The target is a translation initiation factor from an unclassified Chamaesiphon.

Target sequence: MYKDKSFHTLKQMNKIAYREFGDEEPDTDETAELPPNQHKLKIEASRKGKGGKTVTIISGFQVSPETLSSLTKALKNQCGSGGAMKDNTIEIQGDHRQKLLEIVTKLGYKAKLSGG

Starting nanobody binder, numbered sequentially along the chain: DVQLVESGGGLVQPGGSLRLSCAASGFTFGDYTLGWFRQAPGKEREFIGAINVIANYPYYADSEQGRFTISRDNSKNTLYLQMNSLRPEDTAVYYCAKGKEPFSLPRRPSEFDYWGQGTLVTVSS

Co-folded model of the target and the binder:
Amino acid sequence: MYKDKSFHTLKQMNKIAYREFGDEEPDTDETAELPPNQHKLKIEASRKGKGGKTVTIISGFQVSPETLSSLTKALKNQCGSGGAMKDNTIEIQGDHRQKLLEIVTKLGYKAKLSGG
Amino acid sequence: DVQLVESGGGLVQPGGSLRLSCAASGFTFGDYTLGWFRQAPGKEREFIGAINVIANYPYYADSEQGRFTISRDNSKNTLYLQMNSLRPEDTAVYYCAKGKEPFSLPRRPSEFDYWGQGTLVTVSS
């Protein structure tokens, strides 16, 4: 049984001390990979894009940089928009709050819209 | 040119273990859910479980009792099914399948668009 983040159970063994990668890479950021359903993502719109344009920001990921990169690429493609990743945050050009909420929820993440 | 090729099936004694492999090609391995199904003689295909490769998150049929583990190796474009504590009732042809939609958690056969040829697992004394 999963408890809080500090404790692990036997049934989560392939998620705790081991990576399924081909070689060992150090975890140099906050990336203890959480299962999607243990996330609390926040999705908000911001007008701080270039020229005052709206960007949609998803924050609260606790995933490897590889997983975040895969998510960023996939979300850009689904929205037909530019985007970037930074420090467990994904930015997508435009106001795609509802669409992004739908997509990450389909992937098993817990997320909510923020008033911006 | 999507191809899914299962291997690792065979005869195993009750209580034994077996690991099935599914080699995938012809699509971007990391974008789609991959799953395992099985079909016993005279029965419909039964969902076992799948892994959402973008989120790296395995999920299983509600009937699953913790004997099977799904994992993947992205460097080899390979999906695995580790089966433990096998019983005669697990005898079936096991199929690997690719989900139609990225960003989904499919469970029903109609939600998968490509299937392997299957690998036979026989559990018998």

All structures and binding effects described here are computed predictions, not measurements.

## Mutant 1

Problem: In what direction, if any, would arginine in place of the binder's Pro102 move binding?

Solution: Sharply upward, the prediction says. The starting binder has no reliable placement on the target, whereas this mutant docks with Arg102, in CDR3, hydrogen-bonded to target Asn77. Both adding a long, charged side chain and removing proline's backbone constraint could contribute. This becomes the parent sequence.

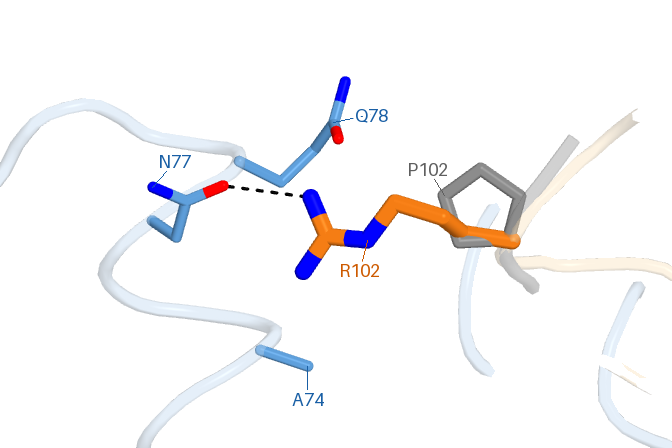
Arginine (orange) in place of Pro102 (gray), with target Ala74, Asn77 and Gln78 (blue). The close-ups each come from a single predicted structure, whose polar contacts are dashed; the text counts only contacts that most of the models share.

## Mutant 2

Problem: True or false: with leucine in place of Phe103, arginine in place of Ser104 and valine in place of Leu105, the binder no longer binds as well as the parent sequence.

Solution: True; predicted binding is far worse. In the parent sequence, Phe103 rests against target Ala74, Gln78, Ile103 and Leu107, Leu105 meets target Leu107, and Ser104 only grazes the surface. The mutant has no dependable docking position, and no single mutation can be blamed. The parent sequence stays.

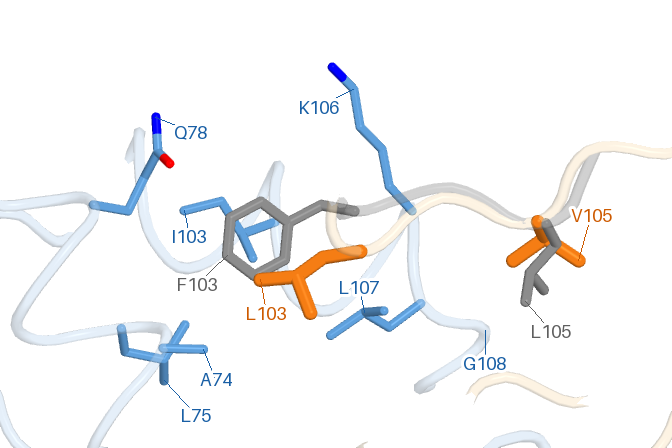
Leucine in place of Phe103 and valine in place of Leu105, overlaid on the parent pose near target Ala74, Gln78, Ile103 and Leu107.

## Mutant 3

Problem: Does a binder with serine in place of Ala55, glutamine in place of Asn56 and glutamine in place of Phe103 show enhanced binding?

Solution: No, modelled binding is greatly reduced. In the parent sequence, CDR2 residues Ala55 and Asn56 lie against target Tyr109 and Thr67, respectively, but the mutant cannot be placed reliably. Polar side chains may suit the greasy sites at binder positions 55 and 103 poorly, though the mutations are not separated. None is kept.

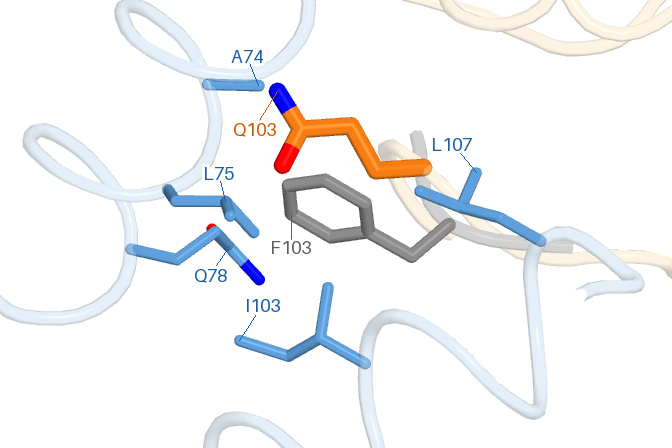
Glutamine in place of Phe103, with target Ala74, Leu75, Gln78, Ile103 and Leu107.

## Mutant 4

Problem: Tell me plainly whether methionine in place of the binder's Leu105 helps or harms binding.

Solution: It harms predicted binding. Methionine still meets target Leu107, but the binder shifts, separating its Ile54 from target Ala74 and breaking its Arg102 hydrogen bond to target Asn77. The flexible, unbranched chain may seat the loop less well. Leucine stays.

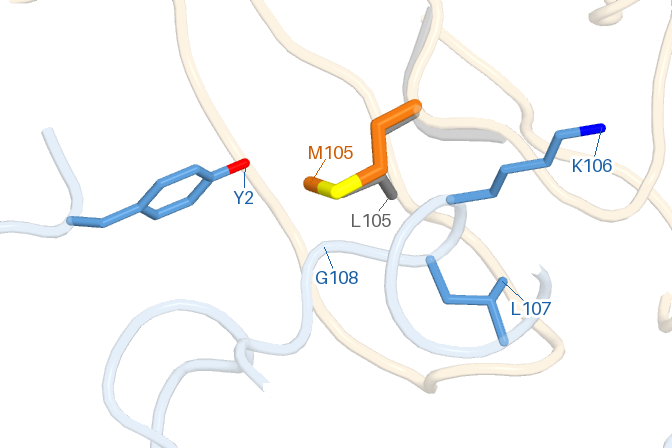
Methionine in place of Leu105 near target Lys106 and Leu107, with the parent overlaid on the new pose.

## Mutant 5

Problem: Does isoleucine in place of Leu105 reduce the binder's affinity?

Solution: Yes, it reduces the computed affinity. Leucine sits against target Leu107, while isoleucine only brushes target Lys106 and Leu107 as the binder moves. Branching nearer the backbone may fit less well in this setting. The parent sequence is retained.

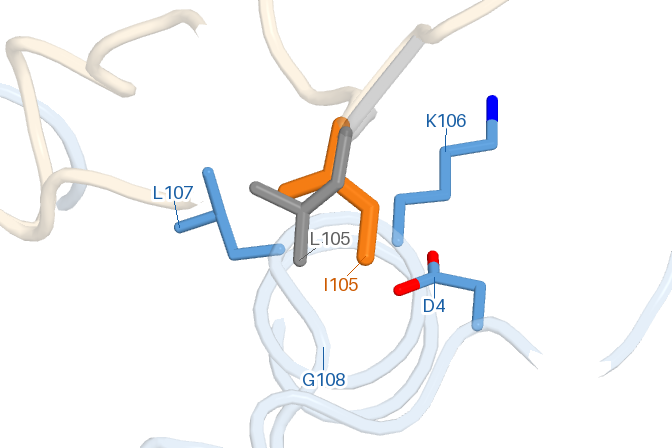
Isoleucine in place of Leu105 near target Lys106 and Leu107, with the parent overlaid on the new pose.

## Mutant 6

Problem: Would the binder bind better or worse with lysine in place of Arg102?

Solution: Neither; binding is expected to be similar. The binder shifts, and lysine forms neither the hydrogen bond to target Asn77 nor any other lasting contact. That bond thus seems dispensable here, and the length or positive charge both residues share may matter more. Arginine stays.

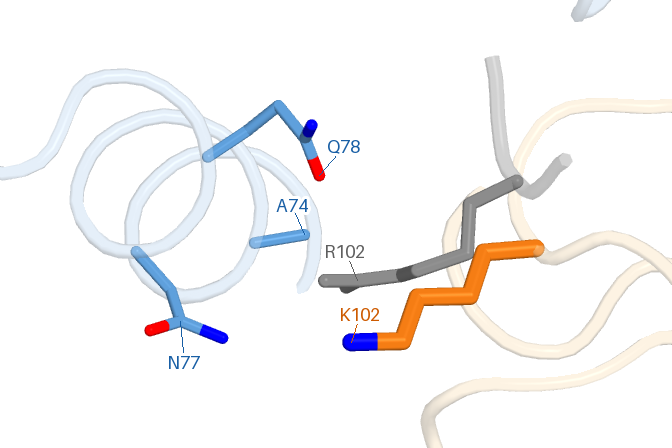
Lysine in place of Arg102, with target Ala74, Asn77 and Gln78.

## Mutant 7

Problem: In what direction, if any, would leucine in place of the binder's Phe103 move binding?

Solution: Steeply downward, by prediction. Leucine still reaches target Gln78, Ile103 and Leu107, but misses Ala74. The binder shifts, losing hydrogen bonds from its Ile54 backbone to target Ser70 and from its Arg102 to target Asn77. The broad aromatic ring probably steadies both loops, and it is kept.

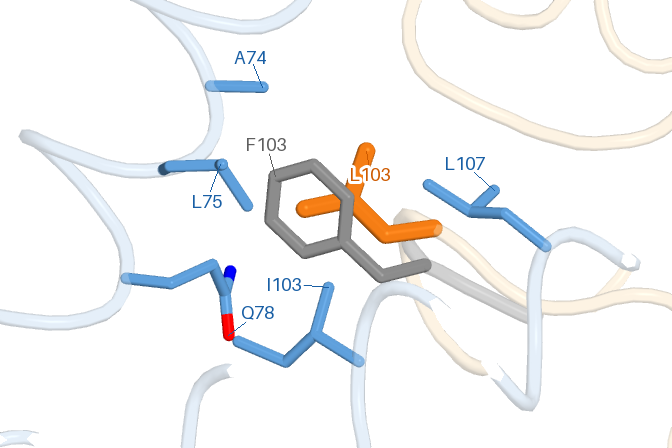
Leucine in place of Phe103 near target Ala74, Gln78, Ile103 and Leu107, with the parent overlaid on the new pose.

## Mutant 8

Problem: True or false: with isoleucine in place of Ala55, the binder no longer binds as well as the parent sequence.

Solution: False; it is predicted to bind far better. Alanine reaches only target Tyr109, while isoleucine also lies against Thr67, Leu71 and Leu107, apparently filling a largely hydrophobic space. As the binder resettles, its Glu101 gains a salt bridge with target Lys106, and its Arg102 a hydrogen bond to target Gln78. This becomes the parent sequence.

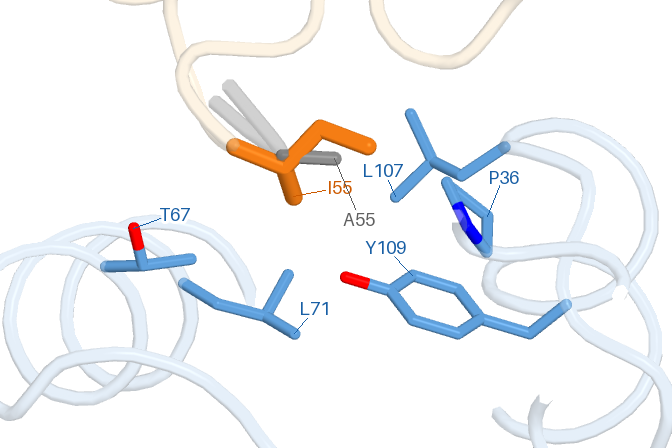
Isoleucine in place of Ala55, with target Thr67, Leu71, Leu107 and Tyr109.

## Mutant 9

Problem: Does threonine in place of the binder's Leu105 enhance binding?

Solution: No, computed binding falls sharply. Threonine keeps contact with target Leu107 and adds a backbone-to-backbone hydrogen bond with target Lys106, but the binder moves and its Ile55 leaves target Leu71. The new bond seemingly cannot repay the lost hydrophobic packing. Leucine stays.

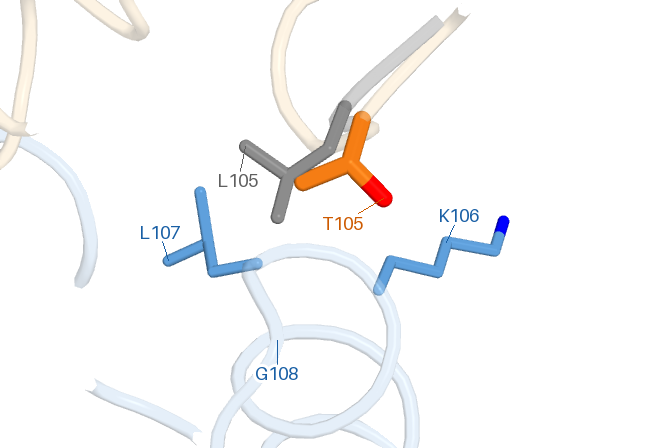
Threonine in place of Leu105, with target Lys106, Leu107 and Gly108.

## Mutant 10

Problem: Tell me plainly whether aspartate in place of the binder's Glu101 helps or harms binding.

Solution: Neither, really, according to the prediction. The shorter aspartate loses the salt bridge and only skims target Lys106. The charge pair probably contributes little, as is common where water competes for both partners. Glutamate is retained.

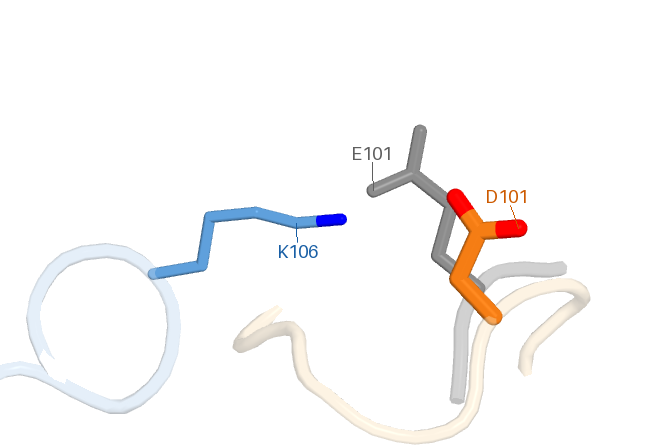
Aspartate in place of Glu101, with target Lys106.

## Mutant 11

Problem: Does glycine in place of Ile54 reduce the binder's affinity?

Solution: Yes, predicted affinity drops greatly. The backbone hydrogen bond to target Ser70 survives, but glycine has no side chain to cover target Leu71 and Ala74. The binder shifts, and its Arg102 loses the bond to target Asn77. Lost packing and a looser backbone are plausible causes. Isoleucine stays.

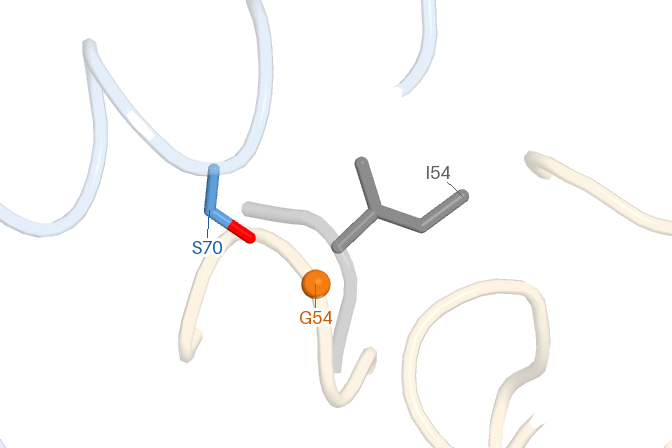
Glycine in place of Ile54 near target Ser70, with the parent overlaid on the new pose.

## Mutant 12

Problem: Would the binder bind better or worse with asparagine in place of Arg102?

Solution: Much worse, as modelled. Arginine hydrogen-bonds to target Asn77 and Gln78, whereas asparagine merely grazes target Leu107. The binder moves, parting its Ile55 from target Leu71 and breaking its Glu101 salt bridge with target Lys106. Since lysine is tolerated in an earlier parent sequence, reach or positive charge is probably what asparagine lacks. Arginine is kept.

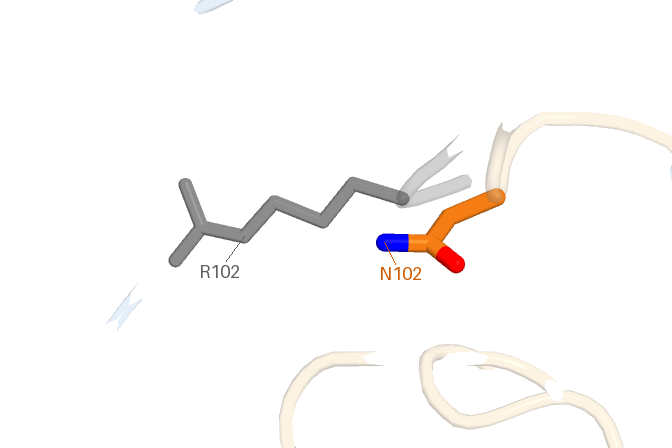
Asparagine in place of Arg102, with the parent overlaid on the new pose and no target residue near enough to draw.

## Mutant 13

Problem: In what direction, if any, would leucine in place of Val53, methionine in place of Ser104 and isoleucine in place of Leu105 move the binder's affinity?

Solution: Upward, the prediction says. As before, binder position 53 only brushes target Ser70, position 104 skims target Lys106 and Leu107, and position 105 rests on target Leu107. The binder shifts and loses its Glu101 salt bridge. These contacts do not explain the gain. All three mutations enter the parent sequence.

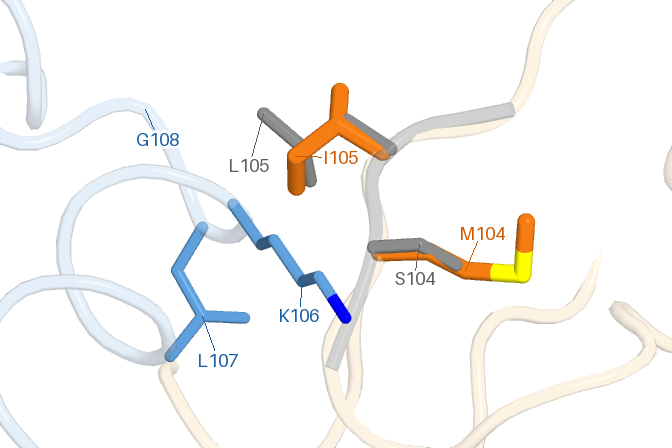
Isoleucine in place of Leu105 and methionine in place of Ser104, with target Lys106, Leu107 and Gly108.

## Mutant 14

Problem: True or false: with leucine in place of Ile105, the binder no longer binds as well as the parent sequence.

Solution: False; it is expected to bind about as well. Both side chains lie against target Leu107. This reversal suggests that the previous gain comes from binder position 53, 104 or both, and that isoleucine's earlier penalty depends on the surrounding sequence. Isoleucine stays.

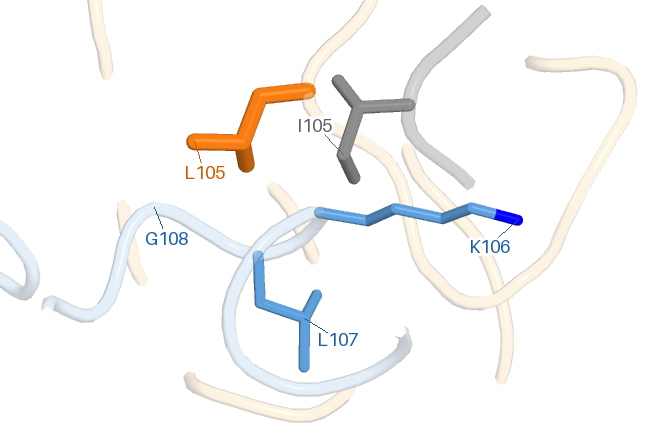
Leucine in place of Ile105, with target Lys106, Leu107 and Gly108.

## Mutant 15

Problem: Does a binder with histidine in place of Ile54, threonine in place of Arg102 and tryptophan in place of Ile105 show enhanced binding?

Solution: No, predicted binding is far weaker. The binder docks differently: its Trp105 takes over target Ser70, Leu71 and Ala74 from position 54, and its His54 moves to target Lys106 and Leu107. Its Thr102 loses target Asn77 and finds no stable partner. Tryptophan's bulk might drive the rearrangement, but no mutation is isolated. None is kept.

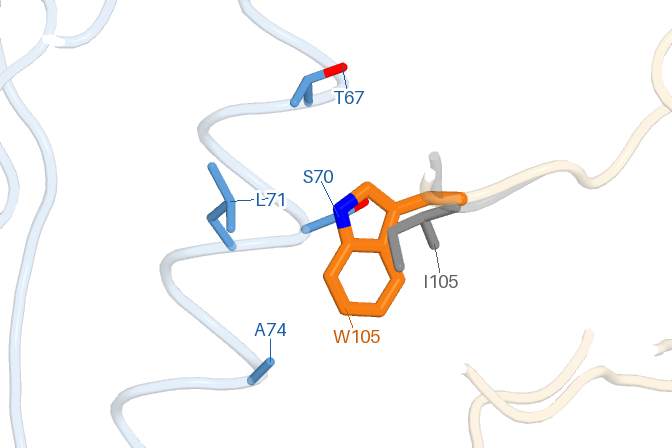
Tryptophan in place of Ile105 near target Ser70, Leu71 and Ala74, with the parent overlaid on the new pose.

## Mutant 16

Problem: Tell me plainly whether leucine in place of Phe103 helps or harms binding in the current parent sequence.

Solution: It harms modelled binding severely. The binder adopts another orientation, and leucine holds no lasting contact, abandoning target Ala74, Gln78, Ile103 and Leu107. Gains elsewhere apparently do not make the ring expendable. Phenylalanine stays.

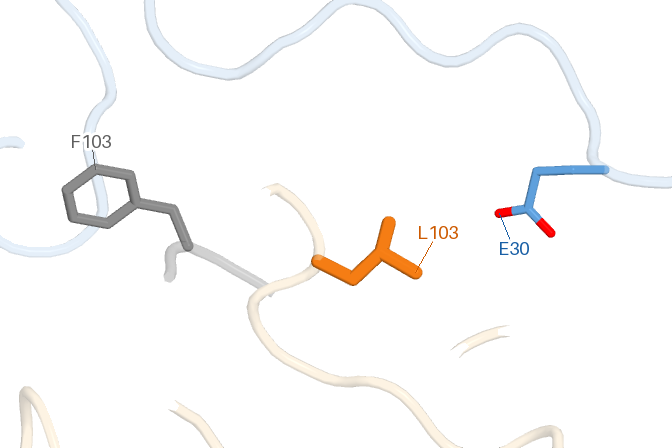
Leucine in place of Phe103 near target Glu30, with the parent overlaid on the new pose.

## Mutant 17

Problem: Does tyrosine in place of Phe103 reduce the binder's affinity?

Solution: Yes, computed affinity falls steeply. The binder docks differently, with tyrosine away from phenylalanine's site and only grazing target Glu33. That mostly nonpolar site may lack room or a hydrogen-bonding partner for the added hydroxyl. The parent sequence stands.

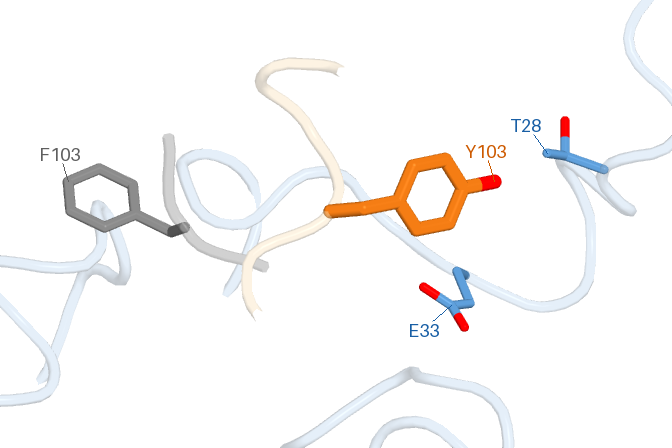
Tyrosine in place of Phe103 near target Thr28 and Glu33, with the parent overlaid on the new pose.

## What the target wants

Mutant 13 ranks best overall, with a confidently modelled interface and far better predicted binding than the start. It differs from the start by carrying Leu53, Ile55, Arg102, Met104 and Ile105.

Final binder: DVQLVESGGGLVQPGGSLRLSCAASGFTFGDYTLGWFRQAPGKEREFIGAINLIINYPYYADSEQGRFTISRDNSKNTLYLQMNSLRPEDTAVYYCAKGKERFMIPRRPSEFDYWGQGTLVTVSS

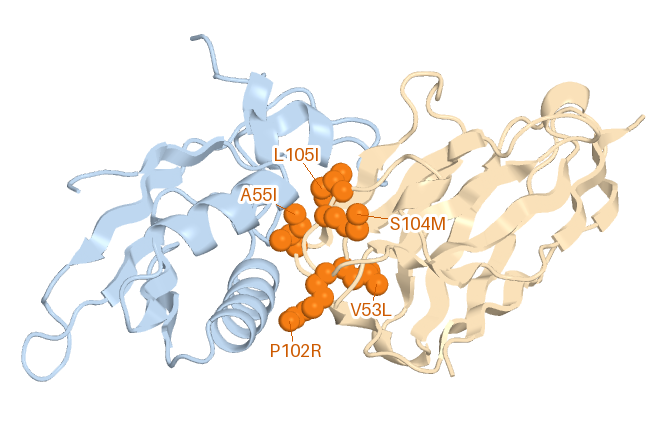
The final complex, with the target pale blue, the binder pale orange and side chains that differ from the start as orange spheres.

The predictions favor closely fitted hydrophobic side chains on the target's helices. In CDR3, they prefer phenylalanine at 103, against target Ala74, Gln78, Ile103 and Leu107. Binder position 105 suits leucine, or isoleucine in the final sequence, against target Leu107. Binder position 102 suits a long, positive side chain, with arginine reaching target Asn77.

In CDR2, they favor isoleucine at both 54 and 55. Ile54 covers target Leu71 and Ala74 while its backbone bonds to target Ser70, and Ile55 meets target Leu71, Leu107 and Tyr109. The binder's Tyr57, never varied, rests on target Pro35 and Pro36.

The predictions are largely indifferent to the binder's Glu101 salt bridge. They disfavor very small residues at binder positions 54 and 55, proline or asparagine at 102, methionine or threonine at 105, and every replacement tried for Phe103, even one as close as tyrosine.